Designing a nanobody against a bacterial single-stranded DNA-binding protein

How does a binder hold on to a surface where oily, aromatic and charged side chains lie side by side? Covering the nonpolar ones is favorable, but covering a charge or a polar group carries a cost unless it receives a partner in exchange for its water. That is the problem at this site on a bacterial single-stranded DNA-binding protein, and our binder is a nanobody of 125 residues. All the structures and effects described here come from computation, and none from experiment.

The target sequence: MNNCINLTGRLVEDPEIKKISERARVCNFTLASQRDRKGEDGKYTADFIECVLLNTFADKFVTYARKGDLIQVIGRLETTISKKSEYSRKYYKVHCDKWYLLNSASGSEPQLTEEEAEK

The starting nanobody: DVQLVESGGGLVQPGGSLRLSCAASGRTDRILLMGWFRQAPGKEREFVVAIARNKVIKDAVSLEGRFTISRDNAKNTVYLQINSLRPEDTAVYYCASLTRVPESDRLTEEDFDYWGQGTLVTVSS

A model of the two together, with the target as the first chain:
């Protein structure tokens, strides 16, 4: 069945890797994908899209990507059912097969201070 | 697009220390990672250590932790501190940078697109 998500957005936070087993790792991250048009309040809004990368793809992503980078992902939209209460809740994530670093956050913005870069 | 200039090489005694510098200029906004290679006489160039934008450090285990990499973002400069120098550390040390995410999981010489001219470190016997 066709299931393909291709989107571009800015990384909301510095990515972190989480070990889920001895040999399995995951990186959950959020992309802020700005809409093409202003909303009713005259401001551009963004869609905050949950994404996931696994194992070596997650390792590489955490090595090179940082908050504010412009990231393109290609993957599948997958559901997860949370049953932590009397009812269930459905969550949607982009399960990424590929990612690309399109632009660094350092374009027209000020250089990071040494304090900010030490994180 | 990117120019790299190494400095700090010289003649040192065994057991001594040395700090190498690599200053980057040009399109430094494109740099994702900077690192150090070395080439001893008669040997192939080998990876030493690198630092990425997020301070994730890839270290060559074979170098026994005597090599420390650091970065000064304000100066676009990367440093290699070499301690407990041995005669076998004698080599030309090269600074290198890459501007595209590598396809493989391991860094190789071919992943780096910009190189300095090298600085000679000689450890007397």
């Amino acid at each position: 069945m066709n299931n393909c998500i291709n989107l571009t957005g800015r990384l909301v936070e510095d990515p972190e890797i989480k070990k889920i087993s001895e040999r399995a790792r995951v990186c959950n991250f959020t992309l802020a994908s700005q809409r093409d048009r202003k909303g009713e309040d005259g401001k551009y809004t963004a869609d905050f899209i949950e994404c996931v990368l696994l194992n070596t793809f997650a390792d590489k992503f955490v090595t090179y990507a940082r908050k504010g980078d412009l990231i393109q992902v290609i993957g599948r939209l997958e559901t997860t059912i949370s049953k932590k209460s009397e009812y269930s809740r459905k969550y949607y994530k982009v399960h990424c097969d590929k990612w690309y670093l399109l632009n660094s956050a350092s374009g027209s913005e000020p250089q990071l201070t040494e304090e900010e870069a030490e994180k | 697009d990117v120019q790299l200039v190494e400095s700090g090489g010289g003649l040192v005694q065994p057991g001594g220390s040395l700090r190498l510098s690599c200053a980057a200029s040009g399109r430094t906004d494109r740099i994702l990672l900077m690192g150090w290679f070395r080439q001893a006489p008669g040997k192939e160039r080998e990876f030493v250590v690198a630092i990425a934008r997020n301070k994730v450090i890839k270290d060559a285990v074979s170098l026994e932790g005597r090599f420390t990499i650091s970065r000064d973002n304000a100066k676009n400069t990367v440093y290699l501190q070499i301690n407990s120098l041995r005669p076998e550390d004698t080599a030309v040390y090269y600074c290198a940078s890459l501007t595209r995410v590598p396809e493989s999981d391991r860094l190789t010489e071919e992943d780096f697109d910009y190189w300095g001219q090298g600085t000679l470190v000689t450890v007397s016997s």

Residues are numbered sequentially along each chain, with no antibody numbering scheme. At the start, the binder's Leu32 and Leu33 in CDR1 rest on the target's Leu101 and Tyr64, respectively. In CDR2, Arg53 forms a salt bridge with the target's Asp69, and Asn54 hydrogen bonds to the target backbone. In CDR3, Val101, Pro102 and Glu103 gather around the target's Lys60, with Val101 also touching its Tyr64, Trp99 and Leu101. Each design is made from the best so far, which we call the baseline, and is compared with it.

1. What happens with L32Y/P102A? The binder's Leu32 in CDR1 lies against the target's Leu101, while Pro102 in CDR3 rests on the target's Tyr64 and makes a backbone hydrogen bond to Lys60. The pair is expected to hurt badly, and the baseline stands. No reliable pose emerges, so there are no new contacts to read. Tyrosine may be too bulky, or alanine may loosen a loop that proline holds in shape, but we cannot separate the two effects.

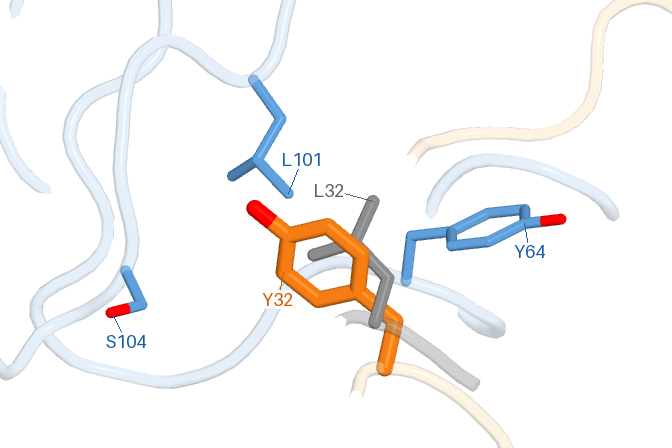
Close-up of L32Y with the old side chain in gray, the new one in orange, and the target's Tyr64, Leu101 and Ser104 in blue. Throughout, dashed lines are the polar contacts of just the one model drawn; a bond that most other predictions lack is treated as absent in the text.

2. How does P102F/D105N fare? It puts an aromatic ring in place of the proline beside the target's Tyr64, and neutralizes the binder's Asp105, which only grazes the target's Thr56 and Lys60. This design is predicted to be very harmful and is set aside. The binder cannot be placed with confidence. Losing proline's rigidity is a plausible cause, as is losing a negative charge near a lysine.

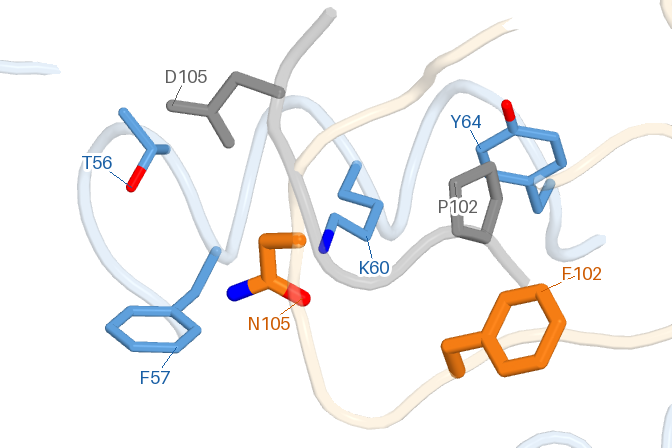
Close-up of P102F/D105N with the target's Thr56, Phe57, Lys60 and Tyr64.

3. What does L98E do, bringing a charge to a CDR3 position where leucine just brushes the target's Tyr64? It is expected to help, and becomes the baseline. Glu98 makes no lasting contact with the target in this design, but the pose shifts. The binder's Ala52 now rests on Tyr64, and Asn54 lies against the target's Thr63, forming a hydrogen bond between their backbones. The benefit seems indirect, perhaps arising from a better seating of CDR2.

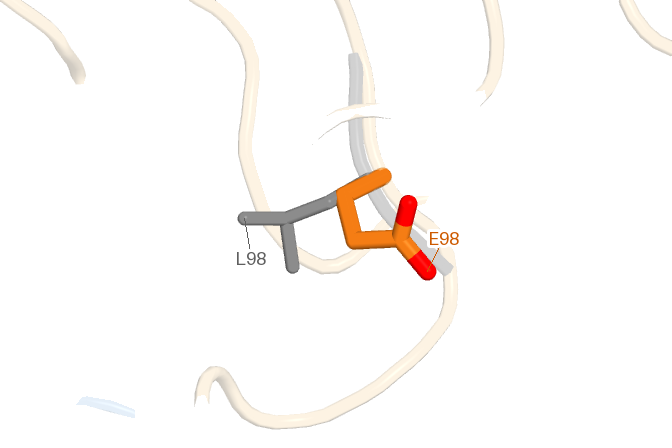
Close-up of L98E, with no target residue near enough to be drawn.

4. Is one positive charge as good as another in R53K? In the baseline, the binder's Arg53 forms a salt bridge with the target's Asp69, hydrogen bonds to the backbone of Tyr64, and lies against Arg66 despite their like charges. Lysine is predicted to be very harmful, and arginine stays. The model finds no dependable pose. Charge alone appears insufficient: arginine's flat guanidinium group can donate hydrogen bonds in several directions and stack on another arginine, which lysine's compact amine does less well.

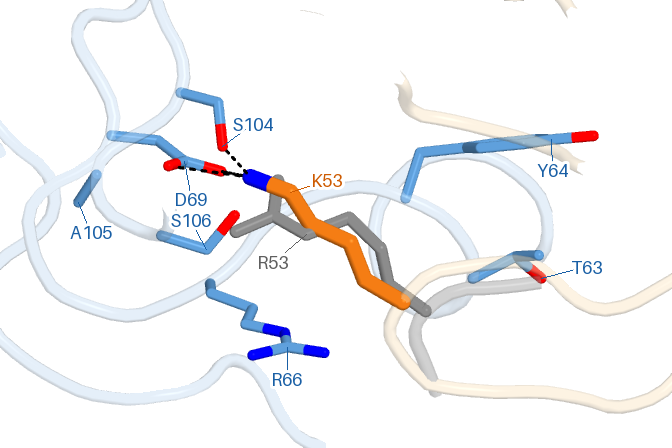
Close-up of R53K among target residues including Tyr64, Arg66, Asp69 and Ser104.

5. What about the neutral amide of R53N, where the binder's arginine pairs with the target's Asp69 and sits close to the positive Arg66? The mutation is expected to hurt, though less severely than lysine, and is dropped. Again the pose is uncertain. Asparagine removes any repulsion from Arg66, but it cannot form the salt bridge and is probably too short to span the same partners.

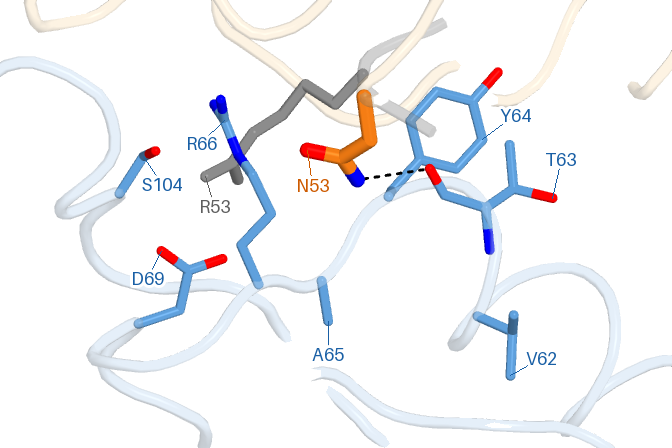
Close-up of R53N with the target's Tyr64, Ala65, Arg66 and Asp69 among the residues drawn.

6. How does a nonpolar side chain compare, with R53L replacing the arginine that touches the target's Tyr64, Arg66 and Asp69? The prediction is that leucine is very harmful, so the baseline is unchanged. No convincing complex forms in the model. Leucine can imitate the hydrocarbon stem of arginine, but it has nothing to offer a carboxylate or a backbone carbonyl, which likely matters in so polar a spot.

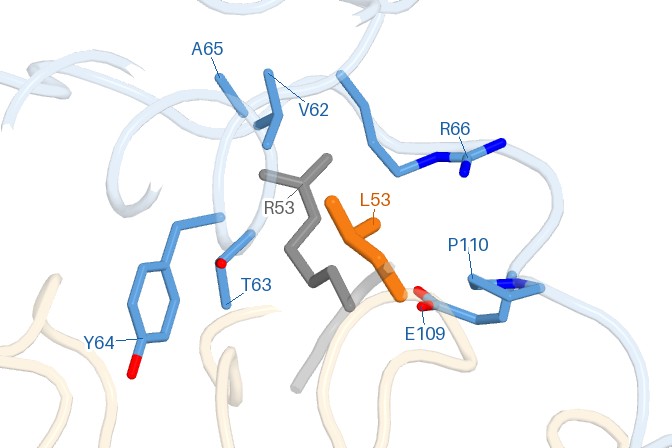
Close-up of R53L with target residues including Thr63, Tyr64, Ala65 and Arg66.

7. What follows from N54I/R100K? The binder's Asn54 hydrogen bonds to the target's Arg66 and to the backbone of Val62, Thr63 and Ala65, and lies against Thr63 and Arg66; Arg100 in CDR3 has no regular partner on the target. The pair is predicted to be helpful, and both mutations enter the baseline. The pose moves, and Ile54 settles on the target's Asp14 and Pro15, while Lys100 stays out of contact. The binder's Leu32 gains Tyr64, Ala52 trades Tyr64 for Thr63, and Ile57 also meets Thr63. New nonpolar packing may outweigh the lost hydrogen bonds, although neither mutation is tested alone and the credit belongs to the pair.

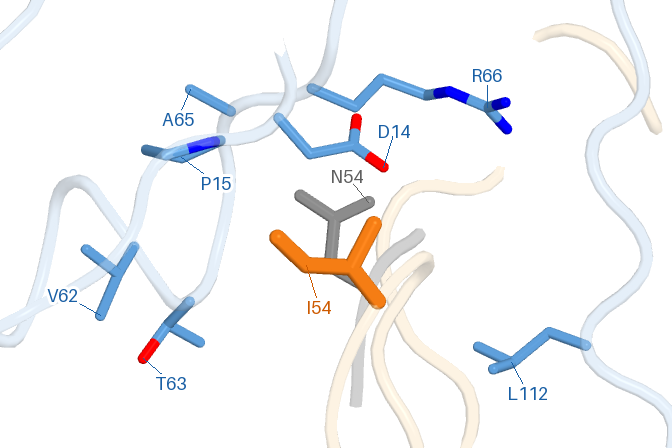
Close-up of N54I with target residues including Asp14, Pro15, Val62, Thr63 and Arg66.

8. What does added bulk do in A52L, where the binder's alanine rests its methyl group on the target's Thr63? It is expected to hurt a great deal, and alanine is retained. With no trustworthy pose, we can only infer that the space is tight and that leucine would push CDR2 away from the target helix.

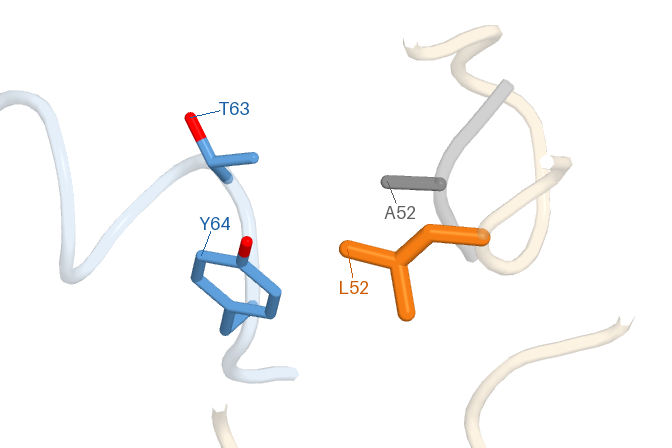
Close-up of A52L with the target's Thr63 and Tyr64.

9. And what does removing a side chain do in K55G, where the binder's lysine also lies against the target's Thr63? This mutation is expected to help, and is carried forward. Gly55 has no stable contact, but the pose adjusts around it. The binder's Ile54 adds the target's Arg66, Val56 reaches Val62, and Lys58 meets Thr63 as Ile57 leaves it. Glycine may let the loop turn more comfortably, and shedding a positive charge near a site containing Lys60 and Arg66 could also contribute.

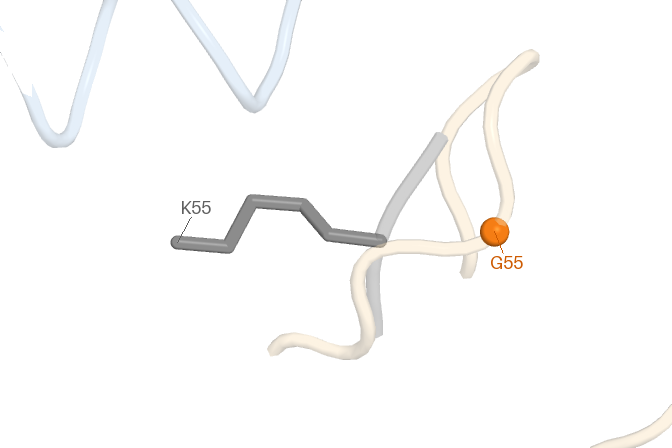
Close-up of K55G, with no target residue within drawing range.

10. How does R53W fare in this baseline, where the binder's Arg53 still bonds to the target's Asp69 and Tyr64 backbone and lies against Arg66? Tryptophan is predicted to be very harmful and is not kept. The pose cannot be established. An indole could in principle stack on Arg66, but like asparagine and leucine it offers no salt bridge. Taken with lysine, these designs suggest that the position needs both the charge and the shape of arginine.

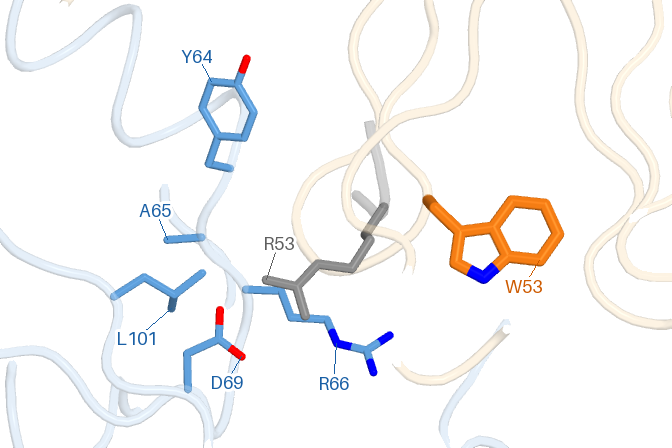
Close-up of R53W with the target's Tyr64, Ala65, Arg66, Asp69 and Leu101.

11. What comes of L33F, which sets an aromatic ring where the binder's leucine rests on the target's Tyr64? We expect it to hurt considerably, so Leu33 remains. The model yields no credible pose. Two rings can pack well, but several binder residues already surround this tyrosine, and a larger, stiffer side chain may not fit among them.

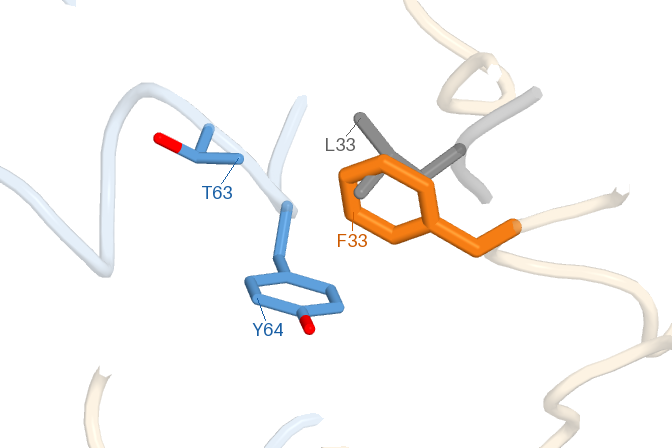
Close-up of L33F with the target's Thr63 and Tyr64.

12. What is the effect of R27I, at a CDR1 arginine that has no consistent contact with the target? It is predicted to be very harmful, and the baseline holds. The binder has no well-defined placement, and the contacts do not explain why. An effect on the shape of CDR1 is possible, but that is conjecture.

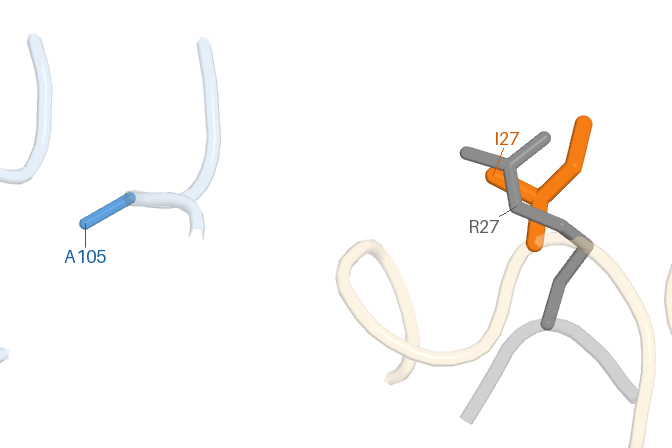
Close-up of R27I with the target's Ala105.

13. How much does one carbon matter in I54V, given that the binder's Ile54 touches the target's Asp14, Pro15 and Arg66? The mutation is expected to hurt greatly, and isoleucine stays. Val54 keeps Arg66 and picks up Thr63, but loses Asp14 and Pro15. The binder's Val56 slides from Val62 to Thr63, and its Val101 gains Lys60. Isoleucine's extra length seems to be what reaches the loop carrying Pro15, which the earlier asparagine did not pack against either.

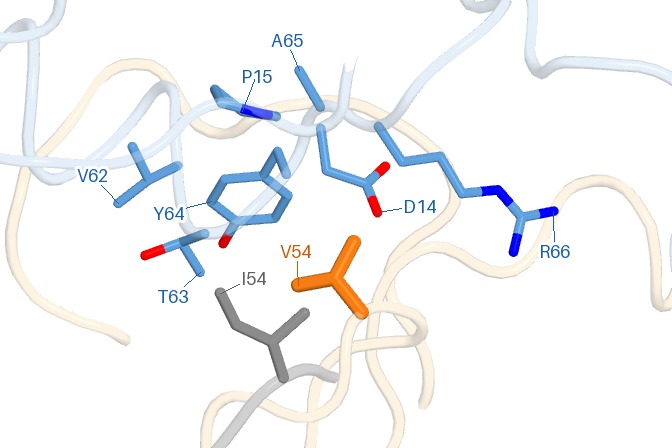
Close-up of I54V with target residues including Asp14, Pro15, Thr63 and Arg66.

14. What if one side chain shrinks while another grows, as in L33S/P102W? Both binder residues lie on the target's Tyr64, and Pro102 also has its backbone hydrogen bond to Lys60. The combination is predicted to be very harmful and is discarded. No firm pose is found. Serine presumably covers less of the tyrosine, while tryptophan may crowd it and relax CDR3; either could be responsible.

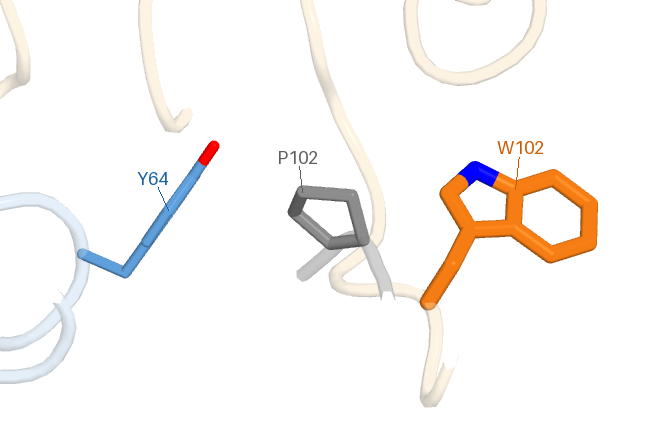
Close-up of P102W with the target's Tyr64.

15. What does K58L bring, exchanging the binder's lysine that lies along the target's Thr63 for a branched hydrocarbon? Leucine is expected to hurt severely, and Lys58 is kept. The pose is too uncertain to interpret. Perhaps lysine's slender chain can touch the threonine while its tip stays in water, though that single contact hardly accounts for so large an effect.

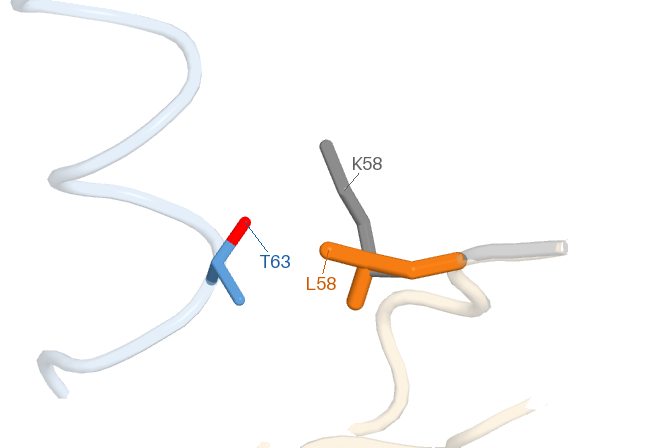
Close-up of K58L with the target's Thr63.

The best design overall is the ninth, which carries N54I/K55G/L98E/R100K. It is predicted to be far better than the start, with moderate confidence in the modelled interface.

Its sequence: DVQLVESGGGLVQPGGSLRLSCAASGRTDRILLMGWFRQAPGKEREFVVAIARIGVIKDAVSLEGRFTISRDNAKNTVYLQINSLRPEDTAVYYCASETKVPESDRLTEEDFDYWGQGTLVTVSS

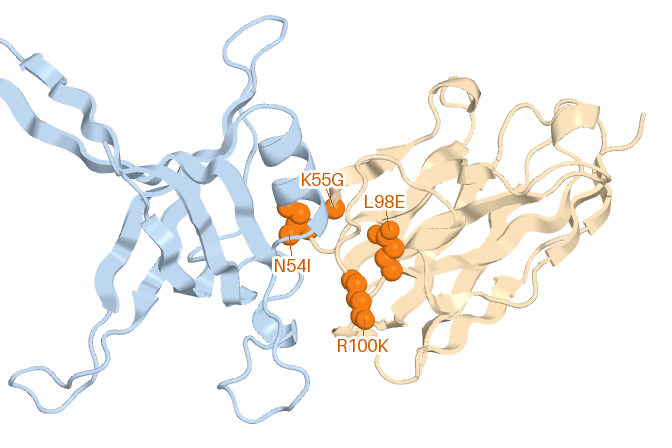
The whole final complex, with the target in pale blue, the binder in pale orange, and the side chains that differ from the start as orange spheres.

So what does this target want? The predictions favor a close nonpolar collar around its Tyr64, supplied by the binder's Leu32, Leu33, Val101 and Pro102, with Val101 extending to the target's Trp99 and Leu101. In the final model the binder's Glu98 also hydrogen bonds to Tyr64. The target's Lys60 is met by the backbone of Pro102 and Glu103 and by a salt bridge from Asp105.

In CDR2, the predictions favor arginine at 53 for the target's Asp69, Arg66 and Tyr64 backbone, and isoleucine at 54 to reach Asp14 and Pro15. They favor a small alanine at 52 and lysine at 58 against Thr63, with glycine at 55 and Val56 resting on the target's Val62. They disfavor replacing Arg53, enlarging Ala52 or Leu33, shortening Ile54, and putting branched nonpolar side chains in place of Arg27 or Lys58. Pro102 also seems worth keeping, although it is only ever changed alongside another residue.